Designing a nanobody against SoxR

The target is the redox-sensitive transcriptional activator SoxR from Actinomycetes, with the sequence: MTPVPRRAAELTVGELAERSGVSTSALRFYEDQELISSRRTPGNQRRYSRDTLRRVAFVRASHASGSRWRTSGPR

The starting nanobody, numbered sequentially along its chain, is: QVQLQESGGGLVQAGGSLRLSCTTSGLTSSLNAISWFRQAPGEEREFVGAIAVKKGSTDYADSVKGRFTISRDNAKNTFYLQMNSLKTEDTAVYYCAAMRVSRYSPSGIIQYWGQGTQVTVSS

Every structure and outcome here is a computer prediction, and none has been tested in the laboratory.

What happens when the starting nanobody takes N32Y in CDR1 and S57G in CDR2? The modelled interaction gets weaker, so the start remains the working design. The binder's N32 hydrogen bonds to the backbone of target Q33 and E34 and rests against target L35, whereas tyrosine keeps only the L35 contact. Glycine, lacking serine's hydroxyl, gives up a hydrogen bond to target D32, though its backbone finds Q33. The nanobody also shifts, and its framework residues F37 and F47 leave target H63.

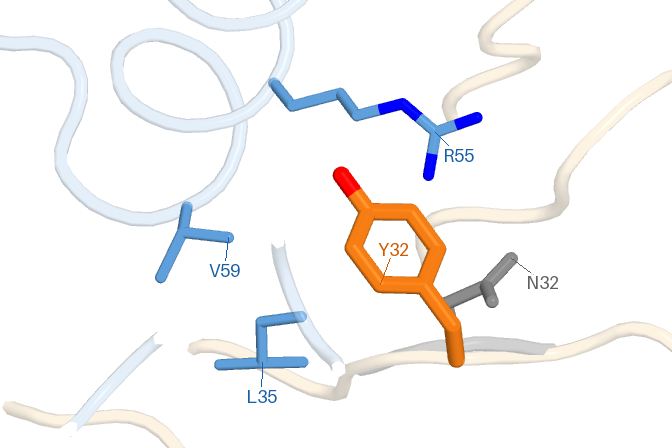
N32Y beside target L35, R55 and V59, with the old binder laid onto the new pose, the old side chain gray, the new one orange and target residues blue. Only one of the repeated predictions is pictured each time, with dashes for its possible hydrogen bonds; the discussion ignores those that don't recur across predictions.

How does the design fare with K55S in CDR2 and G108R in CDR3? The modelled interaction becomes far weaker, and the mutant cannot be placed reliably. The binder's K55 forms a salt bridge with target D32, which neutral serine cannot do. G108 lies at the fringe of target R55, where arginine would add bulk and a like charge. Either substitution could be responsible, and neither is kept.

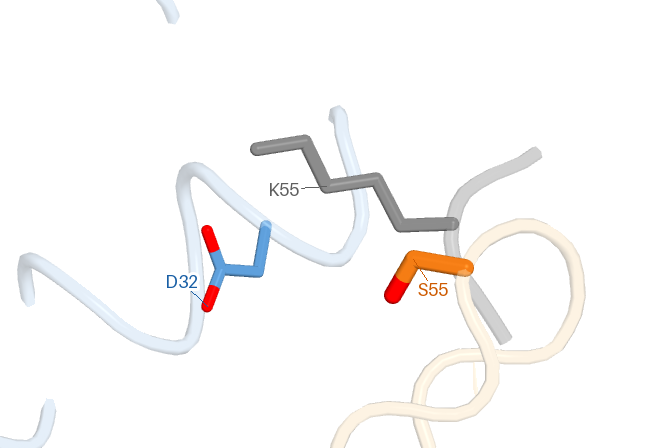
K55S shown with target D32.

What comes of A33S in CDR1 together with V101L in CDR3? The modelled interaction gets stronger, and this mutant becomes the working design. Serine keeps alanine's contact with target Q33 and adds a hydrogen bond to it, for very little extra bulk. Leucine holds valine's hydrophobic contact with target L35 and, being longer, also reaches target R55. Each extends an existing contact, so either or both may explain the gain.

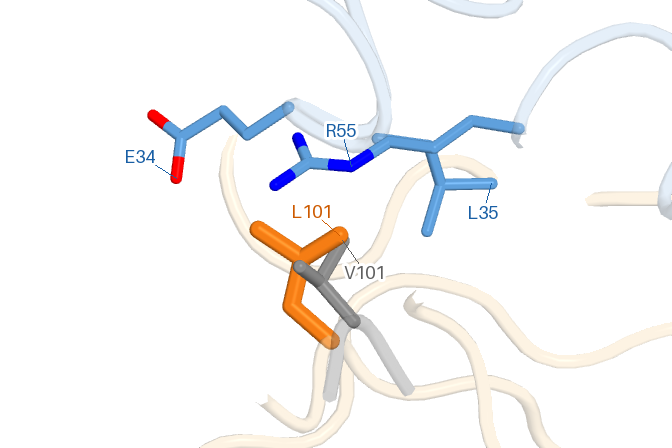
V101L among target E34, L35 and R55.

What is the effect of D59Y in CDR2 and Q111R in CDR3? The pair makes the modelled interaction much weaker and is dropped. Tyrosine stays against target F29, as aspartate did, and also touches target A26. The binder's Q111 lies against target F58 and hydrogen bonds to target S62; arginine keeps a bond to S62 but leaves the aromatic ring. The binder's M99 loses F58 too, suggesting that a new contact at the edge does not repay looser packing around this phenylalanine.

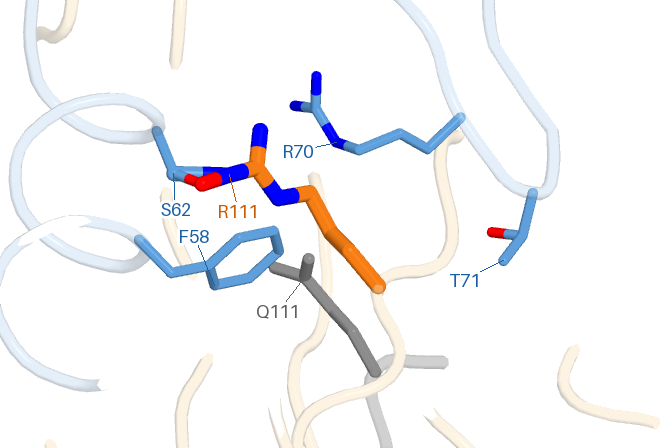
Q111R with target F58, S62, R70 and T71.

And if D59Y is paired with M99L in CDR3? The modelled interaction is again far weaker, and the working design stands. Tyrosine here touches only target F29. The long, flexible methionine spans target L35, F58 and V59, while the shorter, branched leucine reaches just L35, and the binder's Q111 also slips off F58. Lost hydrophobic coverage is a plausible cause, but D59Y is common to this mutant and the previous one and may hurt both.

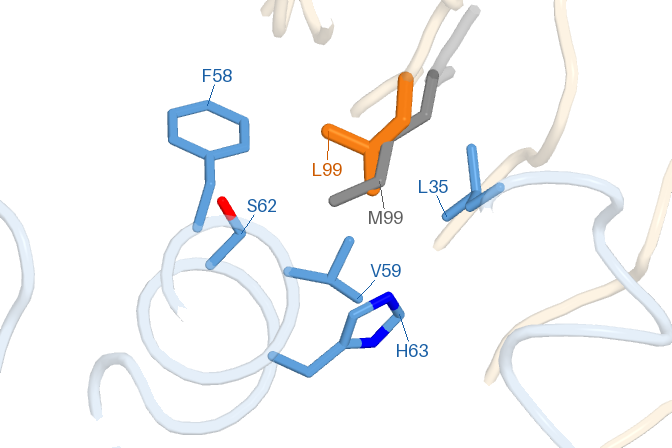
M99L with target L35, F58, V59, S62 and H63.

Where do T58A in CDR2 and L101R in CDR3 lead? They lead to a stronger modelled interaction, and both join A33S in the working design. The binder's residue 58 only grazes target F29, before and after. Arginine at 101 touches target L35 and R55 as leucine did, presumably using the hydrocarbon part of its side chain, but it puts a positive charge near that target arginine. The contacts do not explain the gain, and neither substitution can be credited alone.

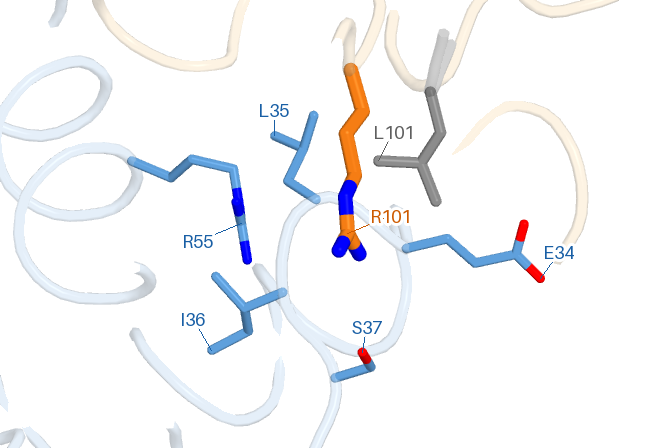
L101R among target E34, L35, I36, S37 and R55.

How do two CDR2 substitutions, A50S and K55R, play out? The modelled interaction weakens, so both are discarded. Serine sits against target F29 as alanine did, and the binder's new arginine preserves the salt bridge to target D32. The binder's N32 even regains a hydrogen bond to the backbone of target E34. A hydroxyl may suit the aromatic ring less well than a plain methyl does, but no lost contact accounts for the result.

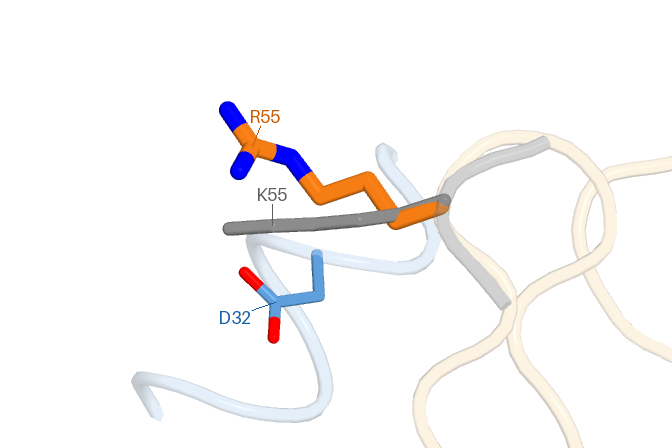
K55R shown with target D32.

What follows from S57T in CDR2 and S107L in CDR3? A weaker modelled interaction follows, leaving the working design unchanged. Threonine retains the hydrogen bond to target D32, and leucine, like serine, touches target F58. Their surroundings change more: the binder's M99 and Q111 both lose F58, and the backbone of its P106 no longer bonds to target R54. Although its R101 gains a bond to the backbone of target L35, the larger leucine may be crowding the loop out of position.

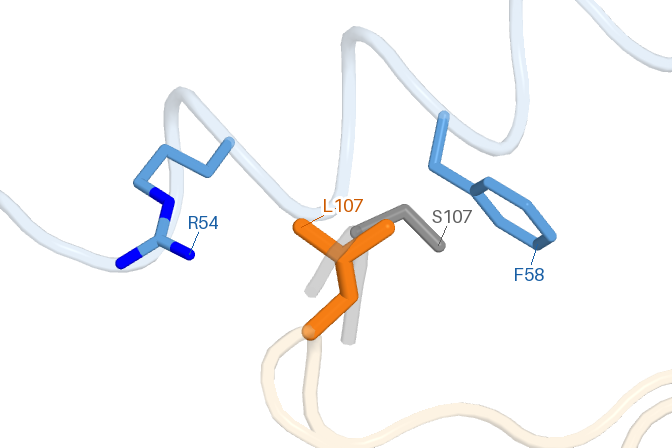
S107L beside target R54 and F58.

What do D59E in CDR2 and I109T in CDR3 do? They make the modelled interaction far weaker and are not carried forward. Glutamate keeps the contact with target F29. The binder's I109 nestles against target L35, R55 and F58, but the smaller, more polar threonine holds no lasting contact at all. The nanobody shifts, its M99 loses target F58 and V59, and its E44 leaves target G66, while its Q111 finds target W69. This suggests that isoleucine helps anchor CDR3.

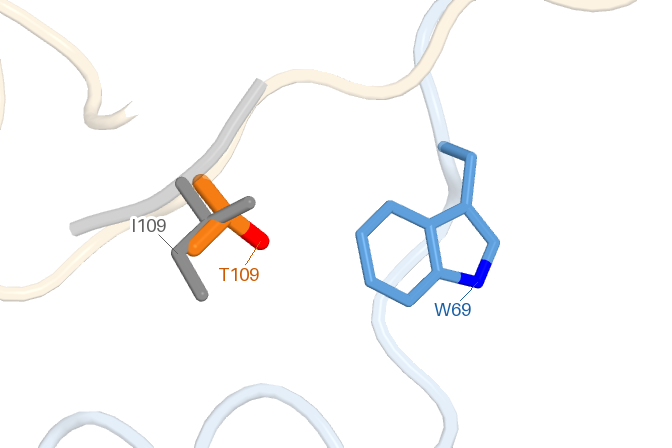
I109T with target W69, the old binder laid onto the new pose.

How does a mutant with N32S in CDR1 and S105I in CDR3 compare? Its modelled interaction is much weaker, and it is set aside. Serine preserves the hydrogen bond to the backbone of target Q33 but no longer reaches target L35. The binder's S105 just brushes target R54, and isoleucine finds no stable partner. Next door, the binder's P106 loses its backbone bond to R54, perhaps because the branched side chain disturbs the loop.

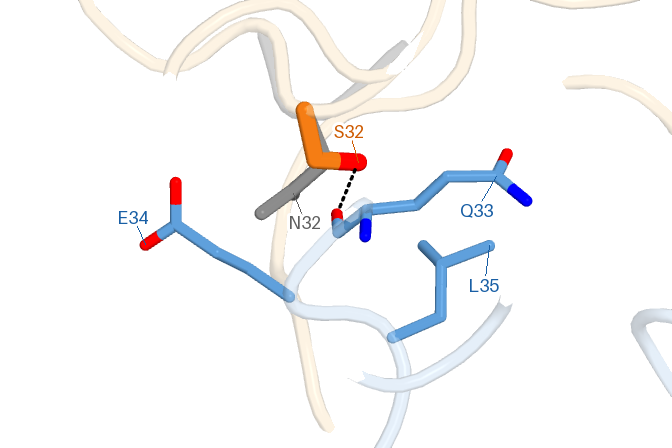
N32S beside target Q33, E34 and L35.

What about S33L in CDR1 with G108Y in CDR3? The modelled interaction weakens sharply, and neither is adopted. Leucine trades serine's hydrogen bond with target Q33 for hydrophobic contacts with target F29, Y30 and L35, while tyrosine only skims target R55. The whole nanobody moves: its F37 slides from target S62 and H63 to R60 and A61, and its E44 leaves target G66. The added bulk seems to be accommodated at the expense of the existing fit.

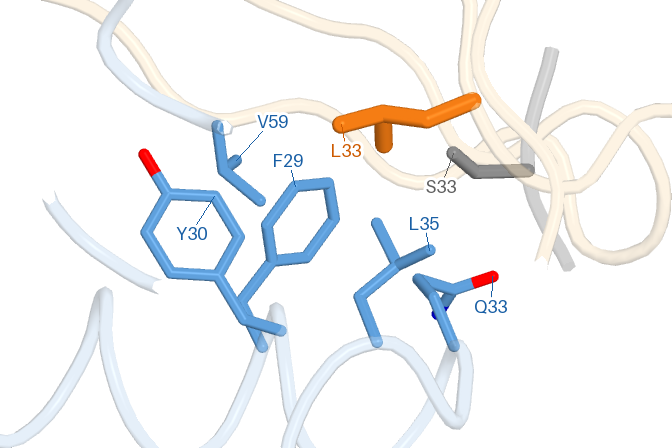
S33L with target F29, Y30, Q33, L35 and V59.

How does the design respond to S57Y in CDR2 and R101F in CDR3? The modelled interaction is far weaker, with no trustworthy binding arrangement, so the working design stays. Tyrosine would put a large ring where a small serine hydrogen bonds to target D32. Phenylalanine would put a rigid ring against target L35 and R55, where valine, leucine and arginine have all fitted. Poor shape at either site is a reasonable guess.

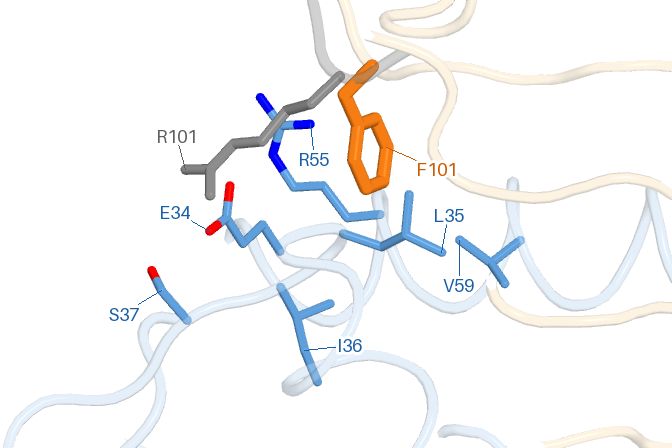
R101F among target E34, L35, I36, S37, R55 and V59.

What results from I51M in CDR2 and I109E in CDR3? Here the modelled interaction gets far weaker, the prediction settles on no dependable placement, and the mutant is dropped. The binder's I51 has only a marginal contact with target F29. Glutamate at 109 could in principle pair with target R55, but it would also press a charge against hydrophobic target L35 and F58. Together with the threonine mutant, this points to a need for a nonpolar side chain there, though I51M may contribute.

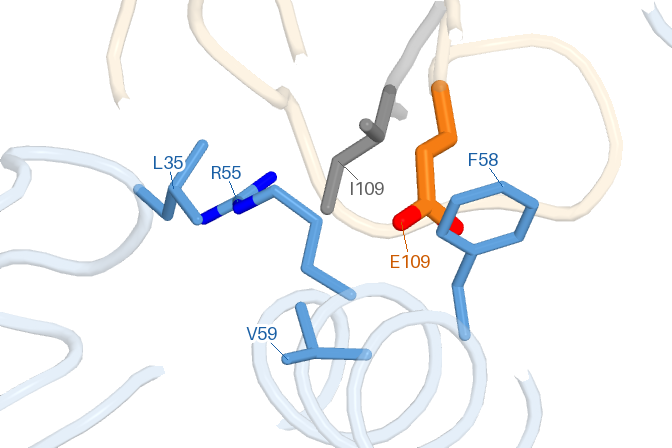
I109E with target L35, R55, F58 and V59, the mutant laid onto the earlier design's pose.

What happens when S107L in CDR3 comes with A58P in CDR2? This combination gives a much weaker modelled interaction and is not retained. Proline, like alanine, scarcely meets target F29. Leucine touches target F58 and its backbone bonds to target R55, but the earlier pattern returns: the binder's R101 gains the backbone of target L35, its M99 and Q111 lose F58, and its P106 loses target R54. The repetition implicates leucine in the rearrangement, while proline's backbone constraint may add a cost of its own.

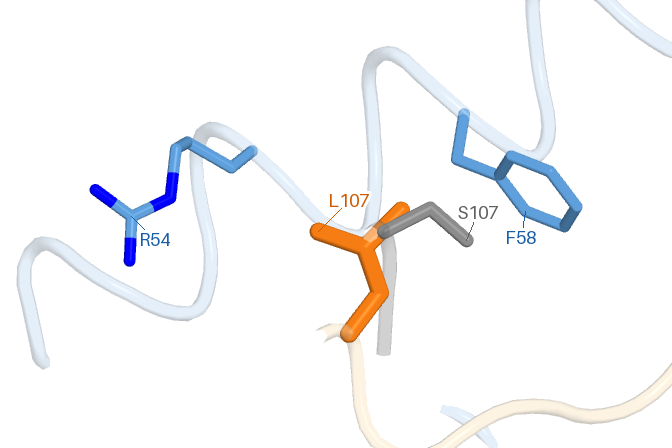
S107L shown with target R54 and F58.

How do R101L and Q111R, both in CDR3, turn out? The modelled interaction becomes far weaker, so the working design is kept. Leucine still touches target L35 and R55 and removes the like charge. Arginine at 111 bonds to the backbone of target S62 and reaches target W69, but once more abandons target F58. The binder's M99 loses target F58 and V59, and its F37 loses target H63. Since leucine at 101 served in an earlier working design, Q111R is the likelier main cause.

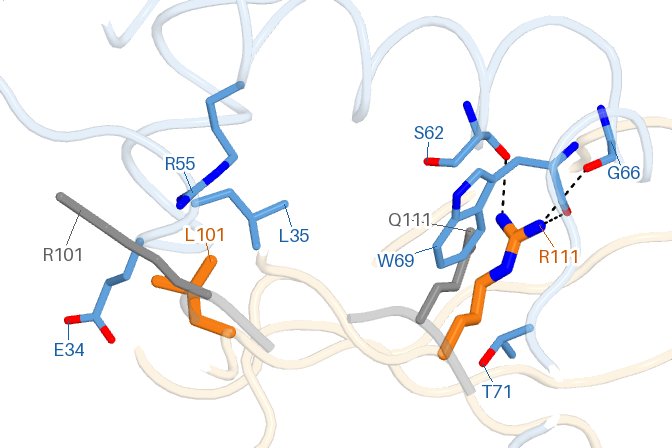
Q111R and R101L with target E34, L35, R55, S62, G66, W69 and T71.

What is the outcome of N32F in CDR1 and G108I in CDR3? The modelled interaction weakens greatly, no credible docked arrangement emerges, and both are left out. Phenylalanine has no side-chain group to replace asparagine's hydrogen bond to the backbone of target Q33. Isoleucine adds bulk near target R54 and R55 and restricts backbone shapes that glycine allows. Every mutant at either position has fared worse, though always alongside a second substitution.

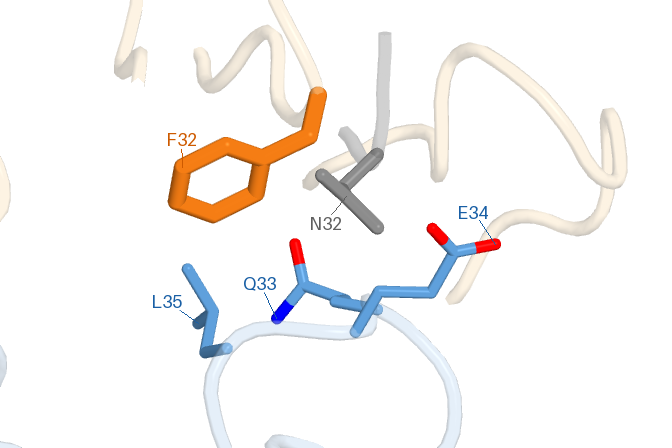
N32F beside target Q33, E34 and L35.

The best design overall carries A33S, T58A and V101R, the last reached by way of leucine. Its modelled interaction is far stronger than that of the start, with moderate confidence in the predicted interface. Its sequence is: QVQLQESGGGLVQAGGSLRLSCTTSGLTSSLNSISWFRQAPGEEREFVGAIAVKKGSADYADSVKGRFTISRDNAKNTFYLQMNSLKTEDTAVYYCAAMRRSRYSPSGIIQYWGQGTQVTVSS

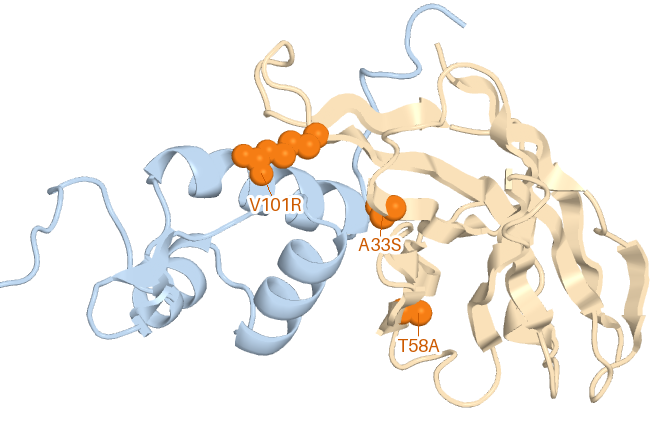
The final complex, with the target pale blue, the binder pale orange and the side chains that differ from the start as orange spheres.

Against SoxR, the predictions favor close coverage of the hydrophobic patch formed by target L35, F58 and V59. On the binder, that means flexible methionine at 99, nonpolar isoleucine at 109, a small serine at 107, and glutamine at 111 to touch F58 while bonding to target S62. Arginine or leucine at 101 bridges target L35 and R55.

Along the target's polar stretch of D32, Q33 and E34, they favor compact hydrogen-bonding side chains, the binder's N32, S33 and S57, with its K54 and K55 forming salt bridges to E34 and D32 respectively. The binder's A50 and D59 meet target F29, and its framework F37 and F47 rest against target H63.

Because the substitutions came in pairs, the cautions are inferences. The predictions favor avoiding bulky replacements at binder positions 32, 33, 57, 107 and 108, polar side chains at 109, arginine at 111, and changes that win a new contact while loosening the hold on target F58.